# Reshaping a nanobody against an LTXXQ motif protein

The surface covered by this nanobody was largely helical, with arginines set among hydrophobic side chains and loops along its edges. It belonged to an LTXXQ motif family protein from Aquaspirillaceae, and the sequence used may be one domain of that protein. All structures and binding outcomes described here came from computation rather than measurement.

Target sequence: MHGRMMGHMHAAMDPAKVDARLDKLKSALKLSNGQQAGWQRYADFVREQAKQHREQFDKMREQTPPTRAPERMERMSEHMQLRMKSMEAMKDETRRFYDTLTDTQKTAFDQAMPQPRHGKR

Starting nanobody: QVQLQESGGGLVQAGGSLRLSCAVSGSVSSIDETGWYRQAPGKQREFVASISSGGSTEYRDSVKGRFTISRDNAKNTVYLQMNSLKPEDTAVYYCNAAEFDDFYGYPTDMYWGQGTQVTVSS

Folding the sequences together gives this model.
């Protein structure tokens, strides 16, 4: 058994997409040797959050969708709560890493952020 | 908004083949993943196969080597070629499309089709 279970990864989580975003950001930051440990902590946190969130999403897709209004609202509320918790943790970890950057690096961080999709945000 | 329409289901003998289609319409450029799930009566819905916007595929172990998922970008249609069908493959097959947040990678939206019945007789 390899160390990665295919079921938890369904290609759609796209760990390569998360890794590609992290690689792009790291390249833009041009980190010093003293910043590498902070980067590694940040990158590991991002990967772990994405993995956990994907596993919960995949479990939701293996449940019969609710058809009655109160149950649909309850499921929506549960999804929003999970998303809120993940965003709070990401916000804190991002701030911690960001505060270790120089002003030039902060500008690069801001510019490397993905743009919102047209019509979504 | 994204809308999914499945087709191609039917009755087939064991060992036979079917090709399912999922036509995707609406804001199709926002879709990061399309895939197939199936549900037999009284059972949980289960993953069958998926294809990402980048072309990566995944399969449930029990269908590997028998099923192939593919996409025709010109038609915005995802296909599931099902070969060597077994009675255990009998189920309603649902197309699912998912969108993910580009910033954090969280799933943001998902869509389901109405389903297409596949019945495999012995």
């Amino acid at each position: 058994m390899h160390g990665r279970m295919m079921g938890h990864m369904h290609a759609a989580m796209d760990p390569a997409k998360v890794d590609a975003r992290l690689d792009k950001l790291k390249s833009a930051l041009k980190l010093s040797n003293g910043q590498q440990a902070g980067w590694q902590r940040y990158a590991d946190f991002v990967r772990e959050q994405a993995k956990q969130h994907r596993e919960q999403f995949d479990k939701m897709r293996e449940q019969t969708p609710p058809t009655r209004a109160p149950e649909r609202m309850e499921r929506m509320s549960e999804h929003m709560q999970l998303r809120m918790k993940s965003m709070e943790a990401m916000k804190d970890e991002t701030r911690r890493f960001y505060d270790t950057l120089t002003d030039t690096q902060k500008t690069a961080f801001d510019q490397a952020m993905p743009q919102p999709r047209h019509g979504k945000r | 908004q994204v809308q999914l329409q499945e087709s191609g289901g039917g009755l087939v003998q064991a060992g036979g083949s079917l090709r399912l289609s999922c036509a995707v319409s609406g804001s199709v450029s926002s879709i990061d993943e399309t895939g197939w799930y199936r549900q037999a009566p009284g059972k949980q819905r289960e993953f069958v196969a998926s294809i990402s916007s980048g072309g990566s595929t995944e399969y449930r172990d029990s269908v590997k080597g028998r099923f192939t998922i593919s996409r025709d970008n010109a038609k915005n249609t995802v296909y599931l070629q099902m070969n060597s069908l077994k009675p255990e493959d009998t189920a309603v097959y649902y197309c699912n499309a998912a969108e993910f947040d580009d910033f954090y990678g969280y799933p943001t939206d998902m869509y389901w089709g109405q389903g297409t019945q596949v019945t495999v007789s012995s």

Residues were numbered sequentially along each chain, without an antibody numbering scheme. Every replacement was in the nanobody, and each candidate was built from and compared with the working design, the best one up to that point.

At the start, nanobody CDR1 met the target's K17, R54, R61 and R117, while CDR2 lay beside target H10 and A11. CDR3 spread across target H53, F57, M90 and P114, and framework residues covered the stretch from target R61 to P65.

## CDR2 and the base and tip of CDR3

The first candidate combined E58V in CDR2 with N96Y in CDR3, and predicted affinity decreased sharply. Nanobody E58 had rested against target H10 and A11, and N96 had hydrogen-bonded to target R61. The candidate could not be placed reliably on the target. A bulky tyrosine may have crowded the arginine, but the effects of the two replacements could not be separated, and neither was kept.

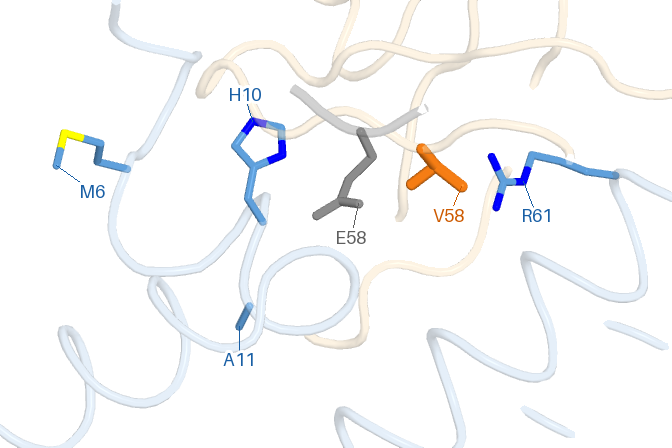
E58V near target H10, A11 and R61, with the old side chain in gray, the new one in orange and target residues in blue. Throughout, dashed lines are the polar contacts of just the one model drawn; some don't hold up in repeat predictions, and the text doesn't count them.

With S52W in CDR2 and F103M in CDR3, the modelled interface improved. The small S52 had made no consistent contact, whereas tryptophan reached target M13, D14 and R54. Methionine at 103 lay against target M113 and P114, as phenylalanine had, and framework Y37 and F47 gained contacts with target E62. The broad indole ring plausibly supplied extra buried surface, although the gain belonged to the pair. Both entered the working design.

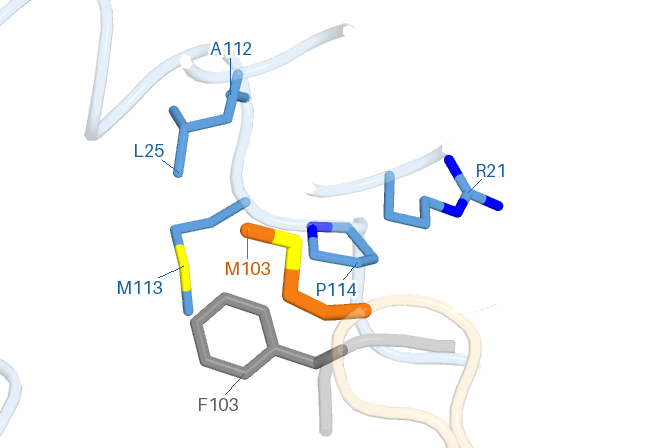
F103M beside target R21, L25, M113 and P114.

Y104A, in CDR3, brought a large decrease in predicted affinity. The tyrosine had leaned on target M90, and with alanine there was no dependable model of the complex. Cutting the side chain back to a methyl group probably removed too much hydrophobic contact, so tyrosine stayed.

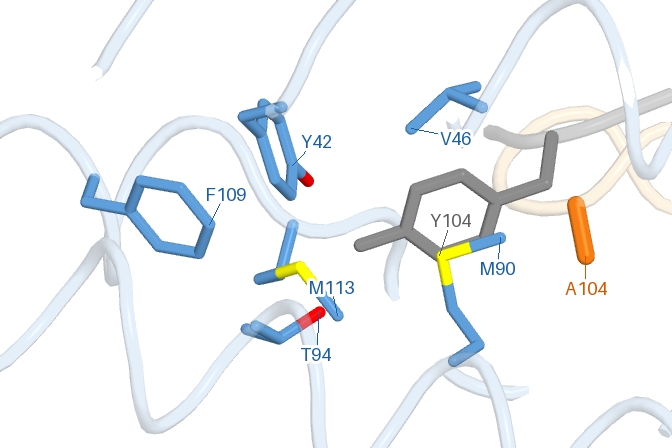
Y104A laid onto the earlier design's pose, with target Y42, V46, M90 and T94.

## CDR3 along the target helices

When Y106H and M110K were made together, the modelled interface deteriorated badly. Nanobody Y106 had contacted target H53, and M110 had lain across target F57 and R61. No trustworthy binding position emerged. Lysine would put a positive charge beside an arginine and an aromatic ring, a possible cause, but the histidine could also have contributed. Both were discarded.

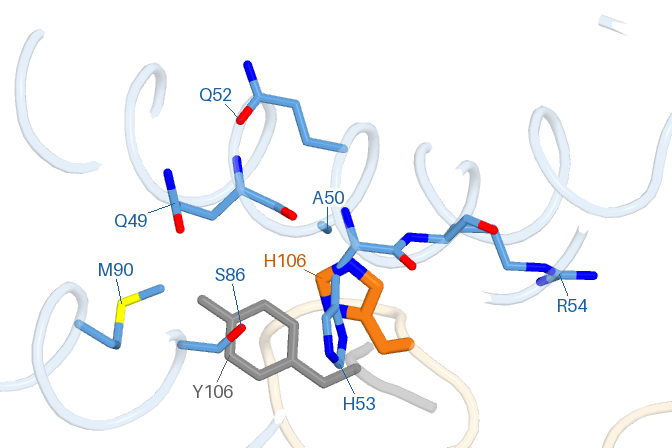
Y106H laid onto the earlier design's pose, among target A50, H53, S86 and M90.

Predicted affinity increased with Y106L alone. Where tyrosine had contacted only target H53, leucine touched A50, H53 and M90, suggesting that a compact, branched side chain fitted better between the helices. Salt bridges also formed from nanobody E58 to target R54 and from nanobody D101 to target R83, and nanobody Y104 reached target M87. Nanobody F47 and F100 lost their respective contacts with target H10 and F57. Leucine was carried forward.

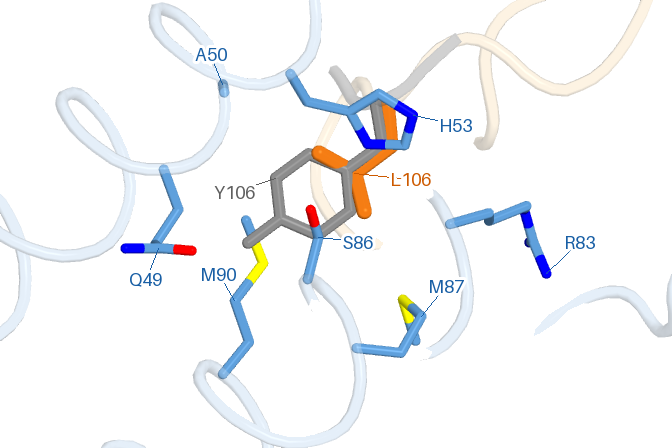
Y106L with target A50, H53, M87 and M90.

## CDR1 and the target's basic residues

E33D shortened an acidic CDR1 side chain by one carbon, and predicted affinity fell steeply. Glutamate had formed salt bridges with both target R54 and R61. Aspartate kept only the bridge to R61 and hydrogen-bonded to target H10, while the nanobody shifted and its E58 also lost target R54. Charge alone was apparently insufficient without the reach to span both arginines. Glutamate was retained.

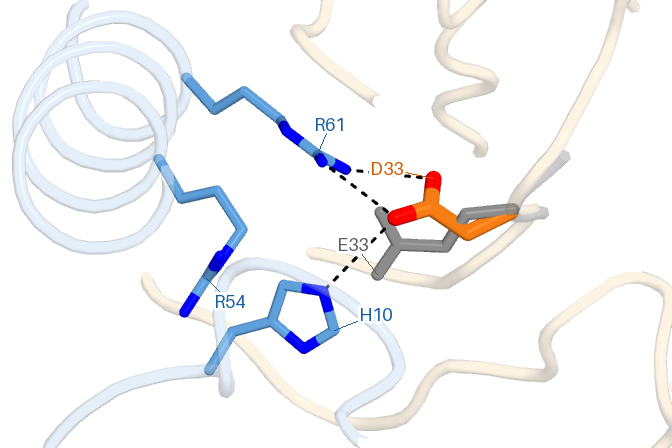
E33D with target H10, R54 and R61.

Pairing S30D in CDR1 with N96L in CDR3 caused a severe deterioration of the modelled interface. Nanobody S30 had only grazed target K120, whereas N96 had hydrogen-bonded to target R61, a bond that leucine's side chain cannot make. The candidate's placement was uncertain, and it was dropped. Both candidates that replaced N96 had fared badly, which pointed toward that residue, though each carried a second change.

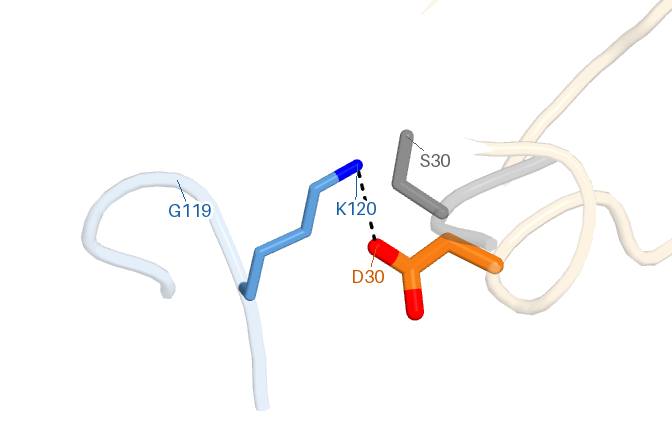
S30D near target G119 and K120.

## Positions 52, 101 and 106

W52S and L106Y restored two starting residues, and predicted affinity decreased greatly. In the working design, W52 touched target P15 and R54; serine had no lasting partner. Tyrosine at 106 kept target H53 but exchanged A50 and M90 for R83 and S86. The nanobody moved, losing the salt bridges made by its E58 and D101. This agreed with the earlier advantage of leucine, without isolating the tryptophan's share. The working design kept W52 and L106.

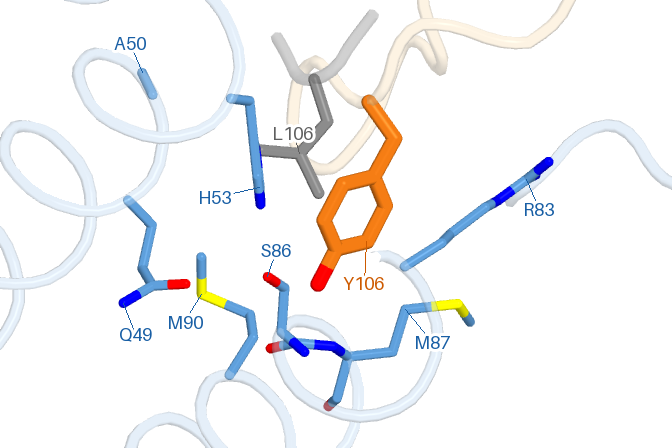
L106Y with target A50, H53, R83, S86 and M90.

The modelled interface deteriorated markedly with D101W in CDR3. Aspartate had paired with target R83, and the tryptophan candidate gave no reliable complex. A large, uncharged ring may have disturbed both that pairing and the shape of the loop, and it was not adopted.

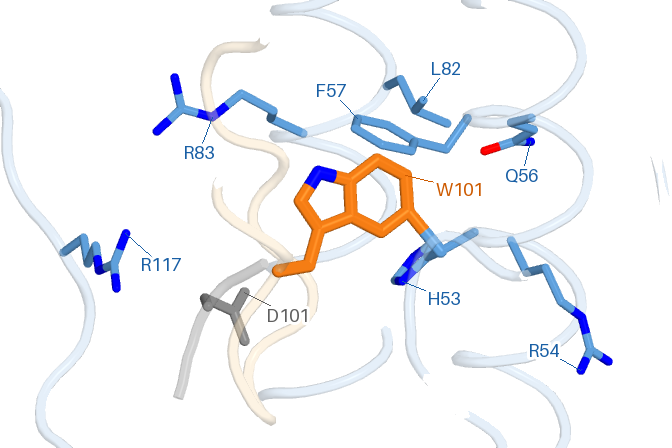
D101W with target H53, R54, F57 and R83.

For L106A, predicted affinity decreased. Alanine still touched target H53 but no longer reached A50 or M90. The salt bridge from nanobody D101 to target R83 disappeared, although nanobody D32 gained one with target R117 and nanobody F100 regained target F57. Leucine stayed, apparently filling a space for which alanine was too small and tyrosine less well shaped.

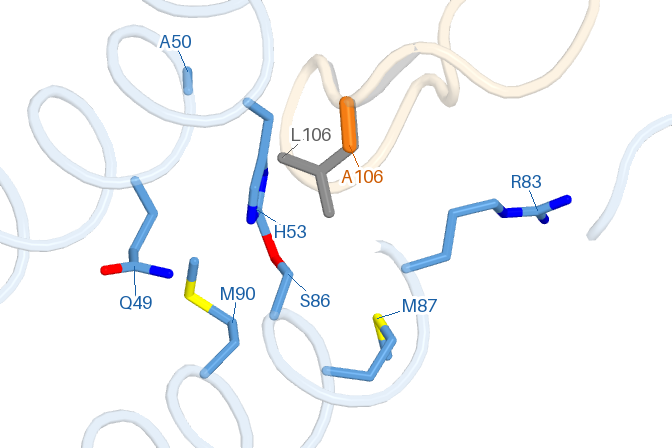
L106A with target A50, H53 and M90.

D101P lowered predicted affinity by a wide margin. The aspartate's salt bridge to target R83 was no longer possible, and the complex could not be modelled with confidence. Proline also restricts the backbone, so, as with tryptophan, the cause could have been loop shape as much as lost charge. D101 remained.

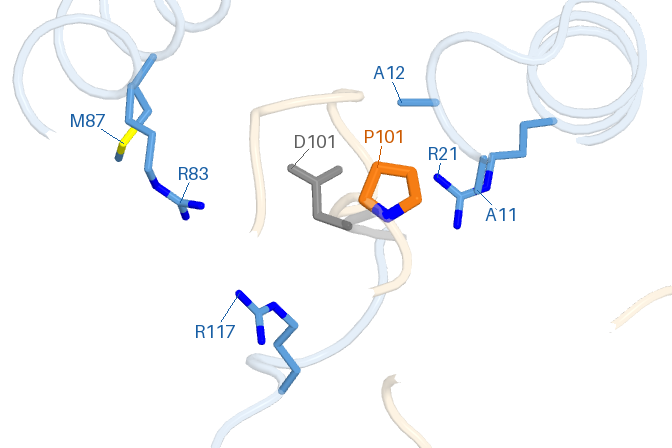
D101P with target R21, R83, M87 and R117.

## The target's N-terminal loop

Replacing CDR1 aspartate with histidine, D32H, improved the modelled interface. A salt bridge to target K17 gave way to contact with target A16, and the nanobody repositioned. Its W52 now met target A16 and K17, and its G54 backbone hydrogen-bonded to target D14. Meanwhile, nanobody E58 and F100 lost target R54, and nanobody D101 lost target R83.

Histidine joined the working design despite the loss of three salt bridges. A closer fit of CDR2 against the target loop may have outweighed them, since exposed charge pairs often contribute little in water.

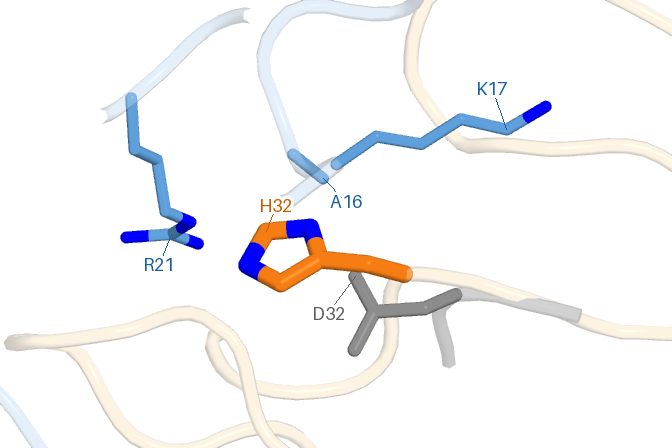
D32H with target A16, K17 and R21.

## The tip of CDR3 and the arginines

Predicted affinity rose when D102S and Y104L were combined. Nanobody D102 had made a backbone hydrogen bond to target R21 and contacted P114; serine merely brushed these residues and Q115. Nanobody Y104 had by then been hydrogen-bonding to target Y42 and T94 and touching V46 and M90. Leucine instead settled against target S86, M87 and M90, a methionine-rich patch suited to an aliphatic side chain.

Nanobody L106 gave up target M90, but D101 recovered its bridge to target R83, and the backbone of nanobody S56 bonded to target D14. Both replacements were kept, with their separate contributions unknown.

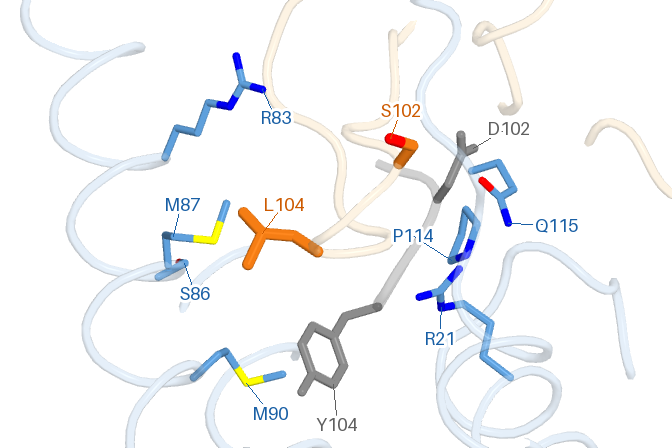
Y104L and D102S with target R21, S86, M87, M90 and P114.

E33Q produced a large drop in predicted affinity. Glutamine has about the reach of glutamate but lacks the charge that had paired with target R54 and R61, and the candidate found no convincing position on the target. Together with E33D, this suggested that both length and charge mattered. E33 was left in place.

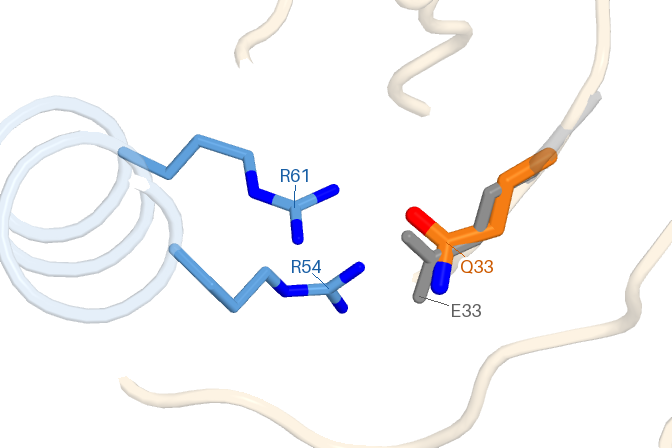
E33Q laid onto the earlier design's pose, beside target R54 and R61.

## The return strand of CDR3

With L104Y and T108F, the modelled interface deteriorated. Tyrosine at 104 kept target M87 and M90, lost S86, and added M113 and a hydrogen bond to T94. Phenylalanine at 108 lay against target R83, as threonine had. Nanobody D109 gained a hydrogen bond to target H79, but the links from nanobody S56 to target D14 and from nanobody D101 to target R83 were lost. The larger rings may have displaced the loop, though neither could be blamed alone, and neither was kept.

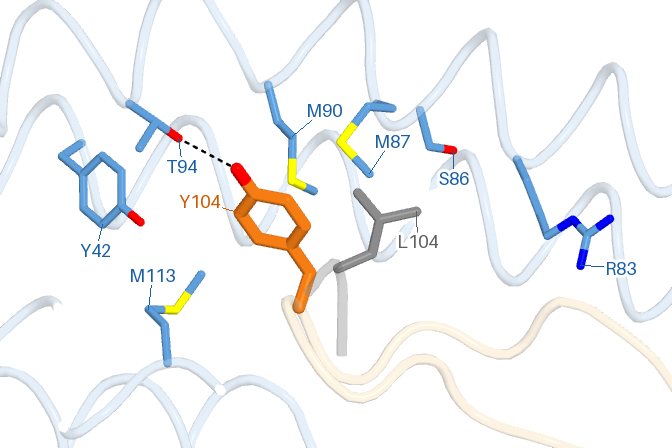
L104Y with target S86, M87, M90, T94 and M113.

D109P led to a steep decrease in predicted affinity. The aspartate had made only marginal contact with target F57 and H79, yet the proline candidate could not be positioned reliably. Those contacts did not explain the result; proline may have distorted the backbone next to nanobody M110. It was discarded.

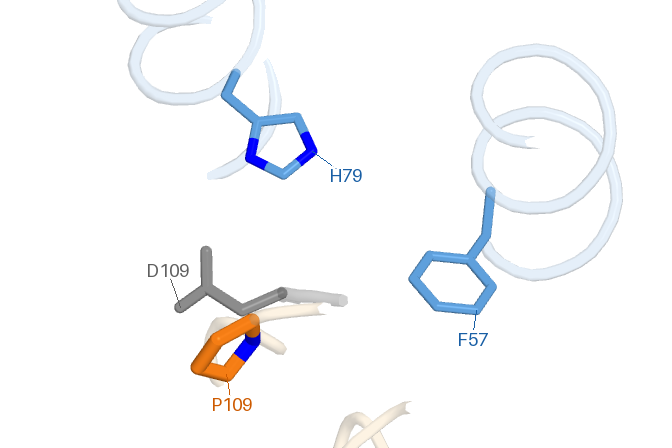
D109P near target F57 and H79.

## The complete interface

The best design carried D32H, S52W, D102S, F103M, Y104L and Y106L. Its predicted affinity was far higher than that of the starting nanobody, and its interface was modelled with confidence.

Final nanobody: QVQLQESGGGLVQAGGSLRLSCAVSGSVSSIHETGWYRQAPGKQREFVASIWSGGSTEYRDSVKGRFTISRDNAKNTVYLQMNSLKPEDTAVYYCNAAEFDSMLGLPTDMYWGQGTQVTVSS

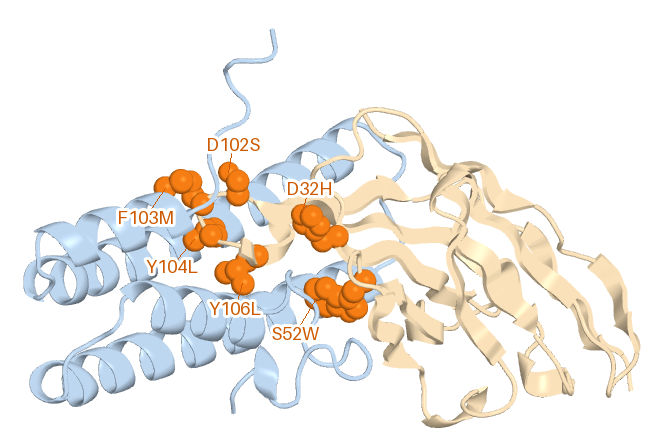
The whole final complex, with the target in pale blue, the nanobody in pale orange and side chains that differ from the start as orange spheres.

The predictions favored a long, acidic side chain at nanobody position 33, bridging target R54 and R61. Nanobody Y37 and N96 also hydrogen-bonded to R61, while M110 and W112 covered it with nonpolar surface. At the target's D14 to K17 loop, the favored arrangement had histidine at nanobody position 32, tryptophan at 52 and CDR2 backbone hydrogen bonds to D14.

Along the helices, the predictions favored medium-sized hydrophobic side chains: leucine at nanobody position 106 against target A50 and H53, and leucine at 104, adopted alongside S102, against target S86, M87 and M90. Aspartate at 101, facing target R83, fared better than either alternative tried.

The predictions argued against shortening or neutralizing nanobody E33, trimming 104 or 106 to alanine, and placing tryptophan at 101 or proline at 101 or 109. Hydrophobic replacements of N96 and lysine at 110 also looked unfavorable, with the caution that they were tried only alongside other changes.